# Side-chain substitutions in a minibinder against a response regulatory domain

The target was a response regulatory domain-containing protein.

Target sequence: MIPIQILLVEDNEGDVVLTLEAFESIRLVNTVQVVNDGEEAIHYLNKQGRFANVTEPDMILLDINLPKIDGKEVLAYIKNHERFKVIPVVILTSSASEKDINDTYAEHANCYITKPVDFNKFITVIKSIESFWINIVQLPVKSN

Starting binder sequence: DESEEKFSERPADFLIDMFRKMLKKLAELNGDDGSNIEEKVKKLKEFLKDVEPYGDHPFAYALLMAILRRQFKYLEELAKRRKKQ

A model of the two together, with the target as the first chain:
Amino acid sequence: MIPIQILLVEDNEGDVVLTLEAFESIRLVNTVQVVNDGEEAIHYLNKQGRFANVTEPDMILLDINLPKIDGKEVLAYIKNHERFKVIPVVILTSSASEKDINDTYAEHANCYITKPVDFNKFITVIKSIESFWINIVQLPVKSN
Amino acid sequence: DESEEKFSERPADFLIDMFRKMLKKLAELNGDDGSNIEEKVKKLKEFLKDVEPYGDHPFAYALLMAILRRQFKYLEELAKRRKKQ
Repeated sequence: MIPIQILLVEDNEGDVVLTLEAFESIRLVNTVQVVNDGEEAIHYLNKQGRFANVTEPDMILLDINLPKIDGKEVLAYIKNHERFKVIPVVILTSSASEKDINDTYAEHANCYITKPVDFNKFITVIKSIESFWINIVQLPVKSN
Repeated sequence: DESEEKFSERPADFLIDMFRKMLKKLAELNGDDGSNIEEKVKKLKEFLKDVEPYGDHPFAYALLMAILRRQFKYLEELAKRRKKQ
């Protein structure tokens, strides 16, 4: 199984640490790359500056409450971009009350996680998918 | 005509189609006839139903799509290396 790359867009150091610790035991995820604001997220996706050699993320975890550039603006940038719109984006929020949250998830696999309870459910789903994949999909190489 | 039925369950149908295509590519690379592909597709369908009752369906789709995209990239690179050899 080839591990996935996750981009975490989060400015709160405590939340970054908690998120990284939650992924520590999950073999499906190779590394979680962290950027702290929306401008850095956009530079990361475009491989600009210090991000020239990064691997394109397979999934983005986006805190909607970012300083300077609103997380909603980052989401809109990603979803309106011809190349990036297909990258699944999971929204992190401290509030369970949302409207218009998942209107686009059918096209772009958007969803949200309410910290901390919904985050534990997210990790449970990840572990379930990891188990499913390992048991069902053989490793890709047996040459004749 | 199943287009309207697929339209109403579009995310699941798209994911299942991608999974089937990934398994076909894997079988080609392994020199396998792919006789177990539809059994594995059935297991994915059952897995997706099991996670749906908990409201986890959007999370599962996002993650499975990420995995499939990564796996396809790997299989494409592997196929290119084998053609050069």

All structures and effects described here were predicted by computation and, though plausible, have not been verified by measurement.

## Mutant 1

The binder was changed from M to K at position 22 and L to R at position 29, both in helix 1. M22 lay against the target's W133 and V137, while L29 had no lasting contact. Predicted binding was about the same, so the starting sequence remained the working design. Neither new residue engaged the target, but the binder shifted and made contacts elsewhere, perhaps offsetting the loss.

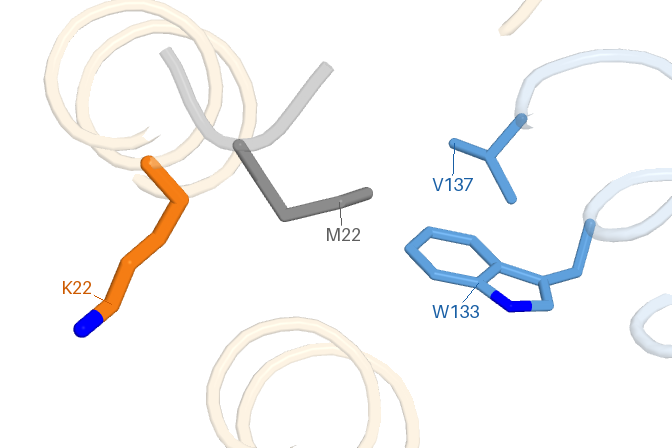
M to K at position 22, with the old side chain gray, the new one orange, and target W133 and V137 blue. Throughout, dashed lines are the polar contacts of just the one model drawn; the text goes by what most predictions agree on, which may be fewer bonds.

## Mutant 2

Helix 3 received P to I at position 58 and R to M at position 70. P58 touched target C111, and R70 touched target I2 and formed a salt bridge with target D58. This mutant was a poorer predicted binder. Isoleucine retained the cysteine contact, while methionine met target M1 and I2. Losing the charge at position 70 may have hurt, although binder K73 took up a bridge to the same aspartate.

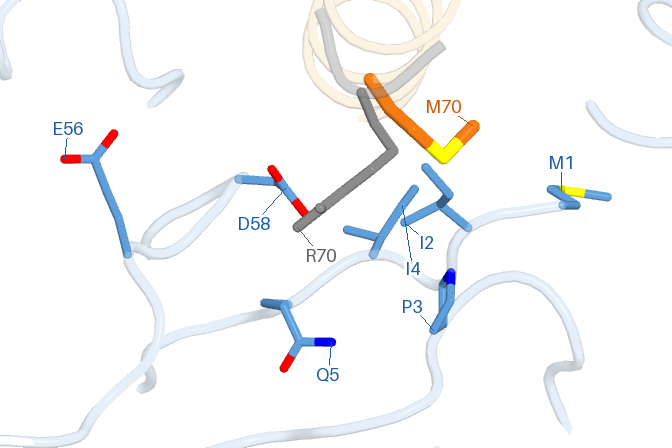
R to M at position 70, near target M1, I2 and D58.

## Mutant 3

F to I at position 19 and F to D at position 47 replaced two aromatic rings. F19 in helix 1 contacted target F132, W133 and V137, and F47 in helix 2 contacted target S128, I129 and F132. Predicted binding was weaker. Isoleucine reached only target F132 and aspartate made no steady contact, suggesting that this hydrophobic patch needed fuller coverage.

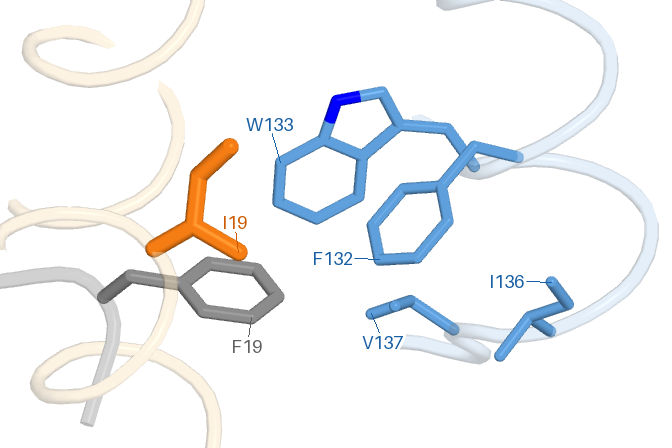
F to I at position 19, near target F132, W133 and V137.

## Mutant 4

L to A at position 44 accompanied L to R at position 63. L44 rested on target F132, while L63 in helix 3 sat among target L28, M59, I126 and I129. The predicted effect was strongly negative, and no reliable binding arrangement emerged. Burying a charge among nonpolar residues was a plausible cause, though alanine's smaller size may have contributed.

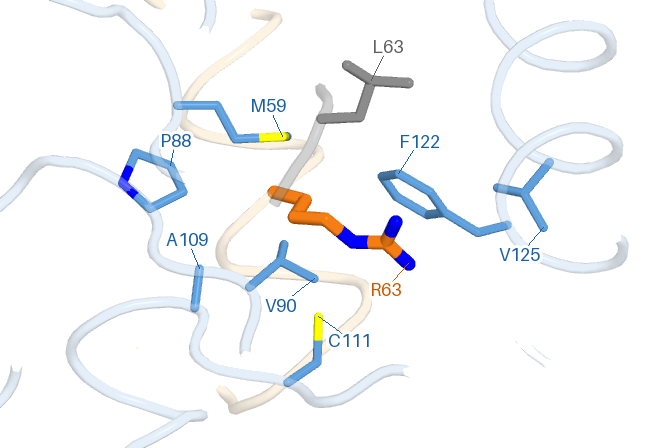
L to R at position 63, overlaid on the earlier pose, with target M59, V90 and F122.

## Mutant 5

This mutant carried K to L at position 43 and L to F at position 63. K43 leaned on target I136, and L63 occupied the hydrophobic pocket around target M59. It was expected to be a much weaker binder. Its placement was uncertain, but the rigid ring may have been too bulky for the pocket.

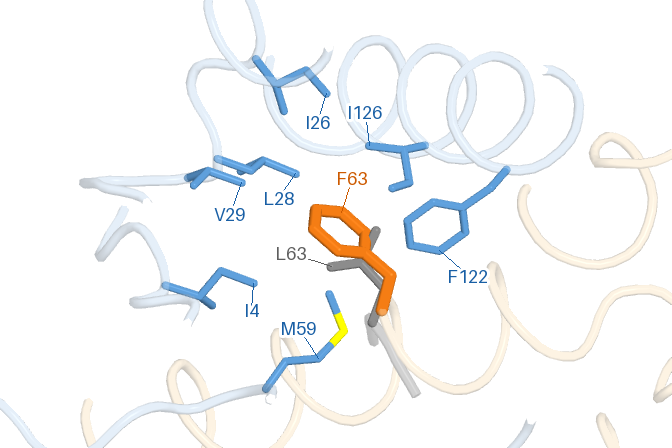
L to F at position 63, near target L28, M59 and I126.

## Mutant 6

M to S at position 22 was paired with Y to L at position 74. M22 contacted target W133 and V137, and Y74 in helix 3 touched target I2. The predicted effect was negative. Serine lost both contacts, while leucine kept its partner. Both side chains were smaller, so they probably buried less surface.

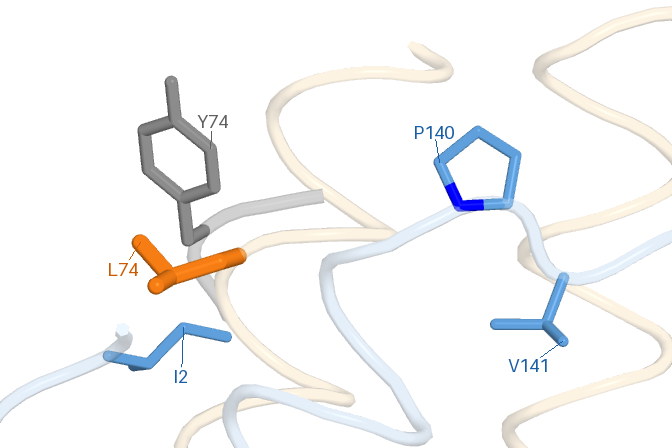
Y to L at position 74, near target I2, P140 and V141.

## Mutant 7

The substitutions were R to E at position 10, G to A at 31, Y to H at 54 and F to Y at 59. R10 and G31 had no steady partners, Y54 grazed target K121, and F59 nestled against target C111, I113 and F122. Predicted binding was far weaker, with no dependable pose. Tyrosine's hydroxyl may have suited that nonpolar site poorly, but its effect was not isolated.

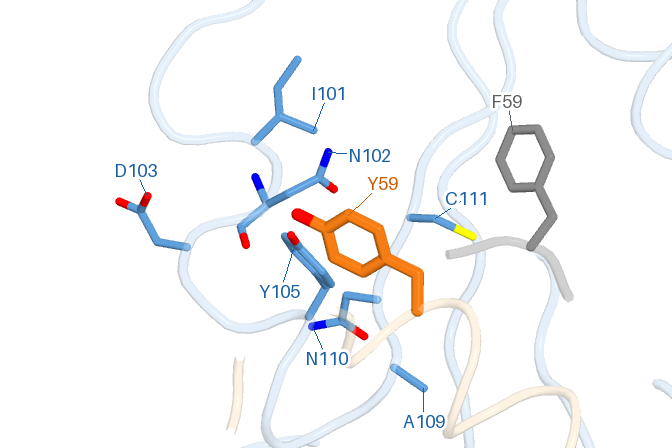
F to Y at position 59, overlaid on the earlier pose, with target Y105, N110 and C111.

## Mutant 8

R to V at position 10 came with I to V at 67, R to L at 70 and Q to V at 71. R10 made no steady contact, while the other three, in helix 3, together covered target I2, L28, D58 and W133. This was a far poorer predicted binder and could not be placed reliably. Shortening neighboring side chains while removing a salt bridge probably cost too much.

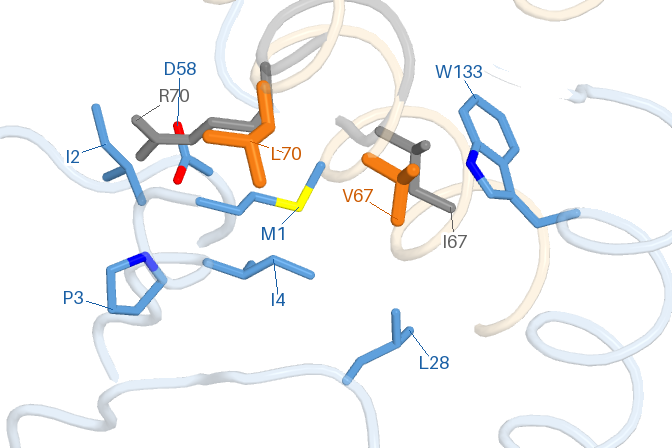
R to L at position 70 and I to V at 67, near target L28, D58 and W133.

## Mutant 9

Helix 3 took F to M at position 59 and Y to Q at position 74. F59 met target C111, I113 and F122, and Y74 met target I2. Predicted binding was weaker. Methionine exchanged target C111 for V90, and glutamine kept the tyrosine's partner. Flexible chains may have filled these sites less well than rings.

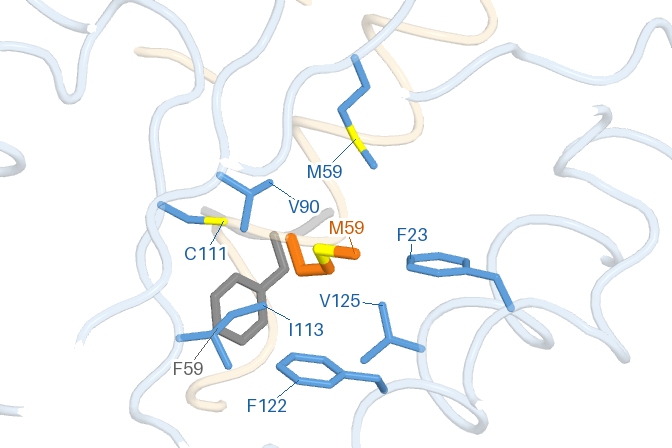
F to M at position 59, near target V90, I113 and F122.

## Mutant 10

This mutant combined D to S at position 56, A to L at 66, Q to M at 71 and Y to F at 74. D56 had no steady partner, A66 touched target D58 and M59, Q71 touched target I2 and W133, and Y74 shared that isoleucine. The predicted effect was negative. Serine gained target V125, leucine target I4 and methionine target L139, but positions 71 and 74 both let go of target I2, possibly outweighing those gains.

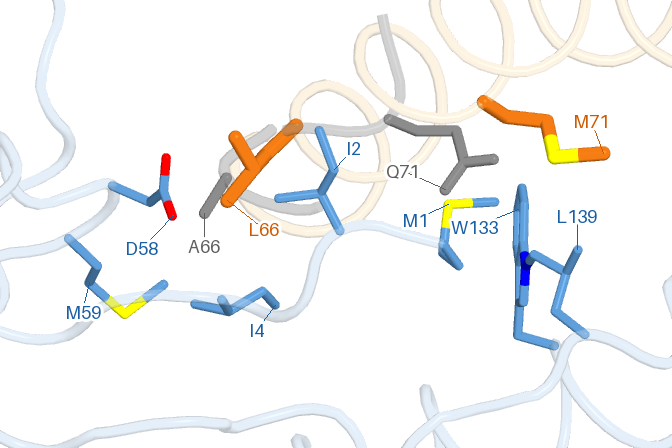
Q to M at position 71 and A to L at 66, near target I4, D58, W133 and L139.

## Mutant 11

L to S at position 29 joined A to G at position 62. L29 had no lasting contact, and A62 only brushed the target around P88 and V90. Predicted binding was essentially unchanged, and neither substitution was kept. The binder shifted, but both positions stayed marginal, which probably explained the tolerance.

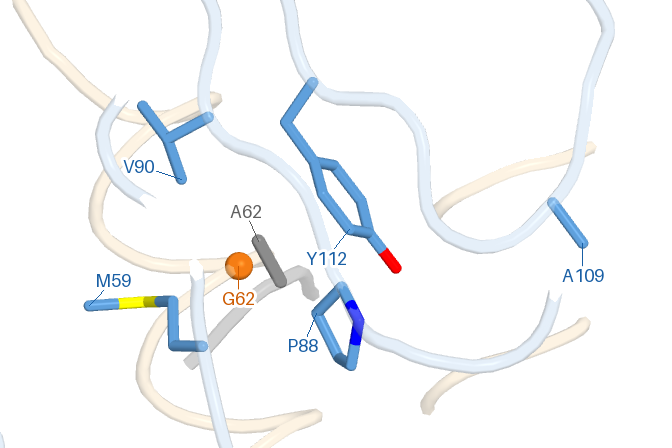
A to G at position 62, near target M59, P88 and V90.

## Mutant 12

The substitutions were K to L at position 25, D to L at 56, Q to S at 71 and R to E at 81. Of the old residues, only Q71 steadily touched the target, at I2 and W133. This was a better predicted binder and became the working design. L56 settled against target K121, F122 and V125, while the other new residues made little or no contact. That added hydrophobic packing was a plausible reason, though no substitution was tested alone.

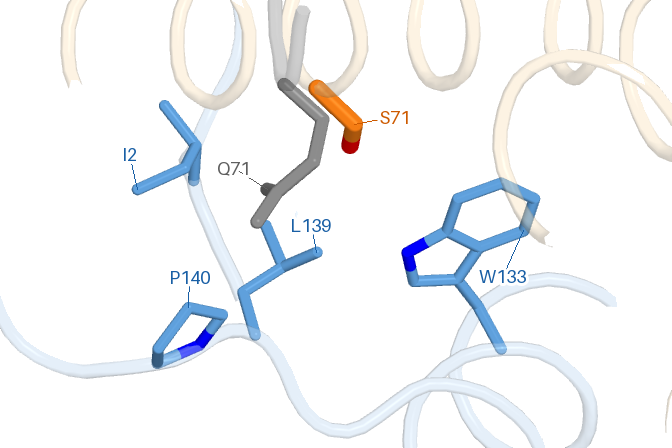
Q to S at position 71, near target I2, W133 and L139.

## Mutant 13

F to W at position 19 was combined with E to K at position 81. F19 now lay on target W133 and V137, and E81 grazed target K142. The predicted effect was roughly neutral, leaving the working design unchanged. Tryptophan added target F132 and I136, while lysine made no steady contact. The wider coverage brought no evident net benefit.

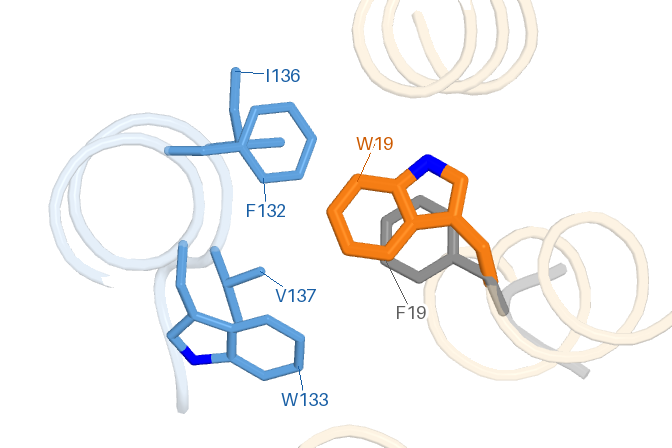
F to W at position 19, near target F132, W133, I136 and V137.

## Mutant 14

Helix 3 received L to M at position 63 and A to E at position 66. L63 filled its hydrophobic pocket, and A66 touched target D58. Predicted binding was much weaker. Methionine preserved the pocket contacts and added target I4, but glutamate put a negative charge beside target D58, making repulsion the likelier explanation.

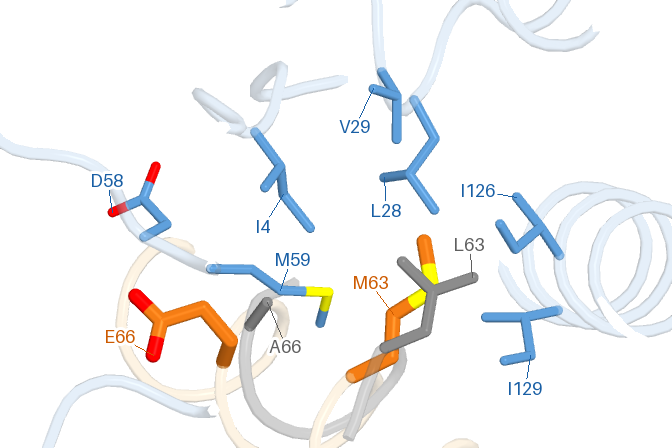
L to M at position 63 and A to E at 66, near target L28, D58 and M59.

## Mutant 15

L to I at position 26 accompanied R to K at position 70. L26 in helix 1 touched target P140, while R70 lay along target I2 and I4 and paired with target D58. This mutant was expected to be a stronger binder and became the working design. Lysine kept the packing and salt bridge, while I26 and the binder's S71 gained target L139. A closer fit against the target's C-terminal loop may have helped.

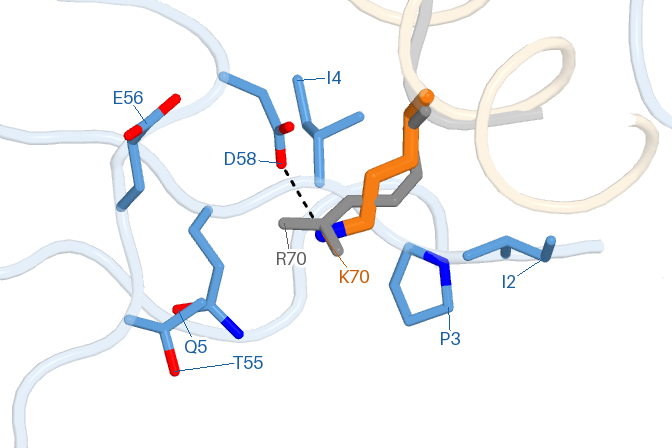
R to K at position 70, near target I2, I4 and D58.

## Mutant 16

The changes were K to Y at position 70, Y to R at 74, E to I at 81 and R to P at 82. K70 and E81 formed salt bridges with target D58 and K142 respectively, Y74 hydrogen-bonded to the backbone of target P140, and R82 skimmed the same loop. The predicted effect was strongly negative. Both bridges and the hydrogen bond vanished, and of the four only Y70 held contact. Proline may also have disturbed the helix end.

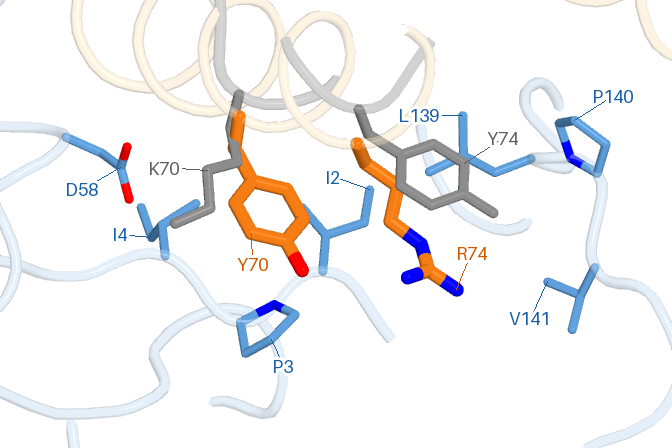
K to Y at position 70 and Y to R at 74, near target I2, D58 and P140.

## Mutant 17

Helix 3 took A to T at position 62 and L to I at position 68. A62 rested on target A109, and L68 on target W133. Predicted binding was stronger, and both substitutions entered the working design. Isoleucine kept its partner, threonine reached target V90 and N110, and binder A60 gained target I129. These modest changes of shape may have seated the helix more snugly.

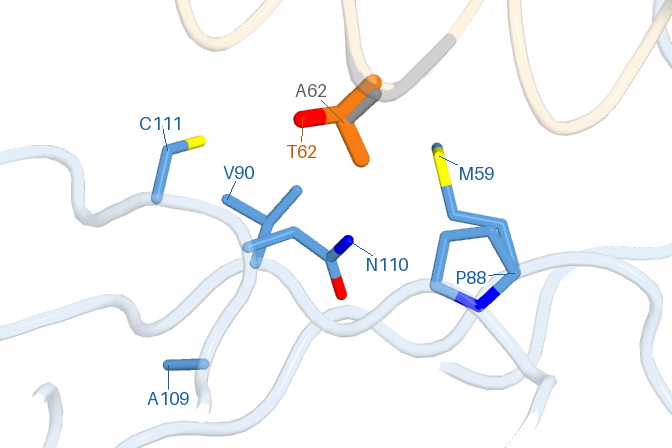
A to T at position 62, near target V90, A109 and N110.

## Mutant 18

R to F at position 69 came with Y to W at position 74. R69 touched target V86. Y74 contacted target I2, L139, P140 and K142, hydrogen-bonding to the backbone of the last two. This was a much poorer predicted binder, with no trustworthy pose. Tryptophan may have been unable to reproduce tyrosine's bonds, though losing the arginine could also have mattered.

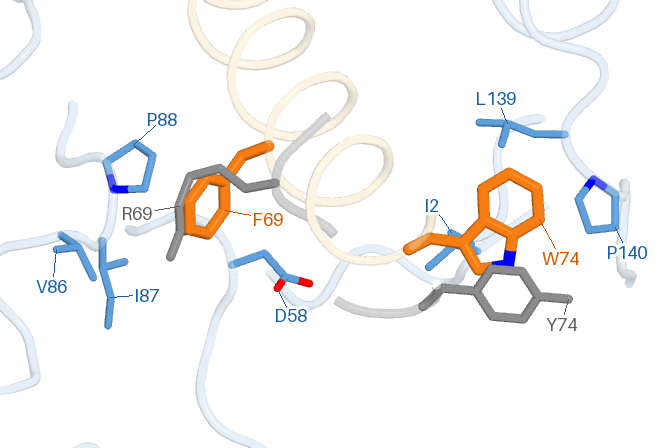
Y to W at position 74 and R to F at 69, near target I2, V86 and P140.

## Mutant 19

L to R at position 56 was paired with Y to L at position 74. L56 covered target K121, F122 and V125, and Y74 linked target I2 with the C-terminal loop. Predicted binding was weaker. Arginine made no steady contact, leucine retained only target I2, and binder Y54 lost its packing. Losses at both ends of helix 3 probably contributed.

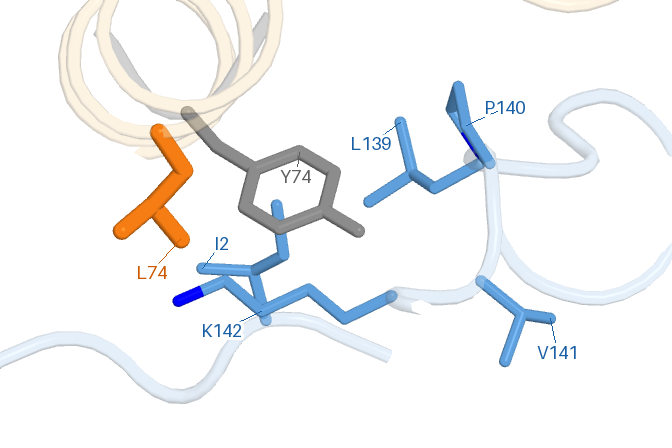
Y to L at position 74, near target I2, L139, P140 and K142.

## The final design and what the target favored

Mutant 17 was the best design, and a far better predicted binder than the start. It carried L25, L56, S71 and E81 from mutant 12, I26 and K70 from mutant 15, and its own T62 and I68.

Final sequence: DESEEKFSERPADFLIDMFRKMLKLIAELNGDDGSNIEEKVKKLKEFLKDVEPYGLHPFAYTLLMAIIRKSFKYLEELAKERKKQ

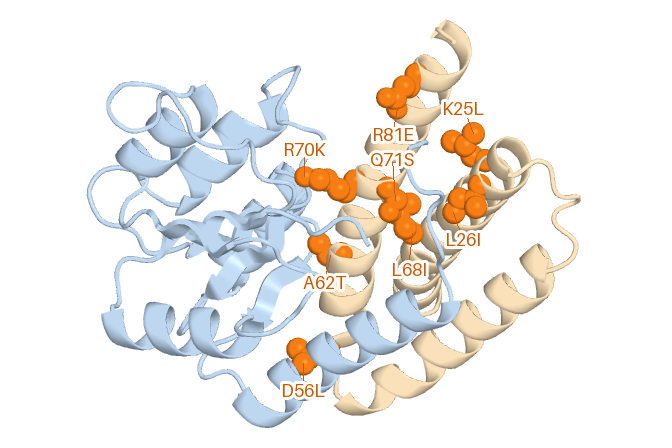
The final complex, with the target pale blue, the binder pale orange and the changed side chains as orange spheres.

The predictions favored a largely hydrophobic interface centered on binder helix 3, although substitutions always came in groups, so individual preferences remained inferences. That helix did best with leucine at 56, phenylalanine at 59, leucine at 63, isoleucine at 67 and 68, and compact residues at 62 and 66. Aromatic residues at binder positions 19 and 47 covered the patch around target F132 and W133, while binder I26 met target L139 and P140. The favored polar anchors were a positive charge at 70, facing target D58, and tyrosine at 74, bonding to the target's C-terminal backbone.

The predictions argued against a charge or aromatic ring at binder position 63, an acid at 47 or 66, and arginine at 56. Every mutant that replaced the binder's F59 or Y74, or removed the positive charge at 70, was expected to bind more weakly.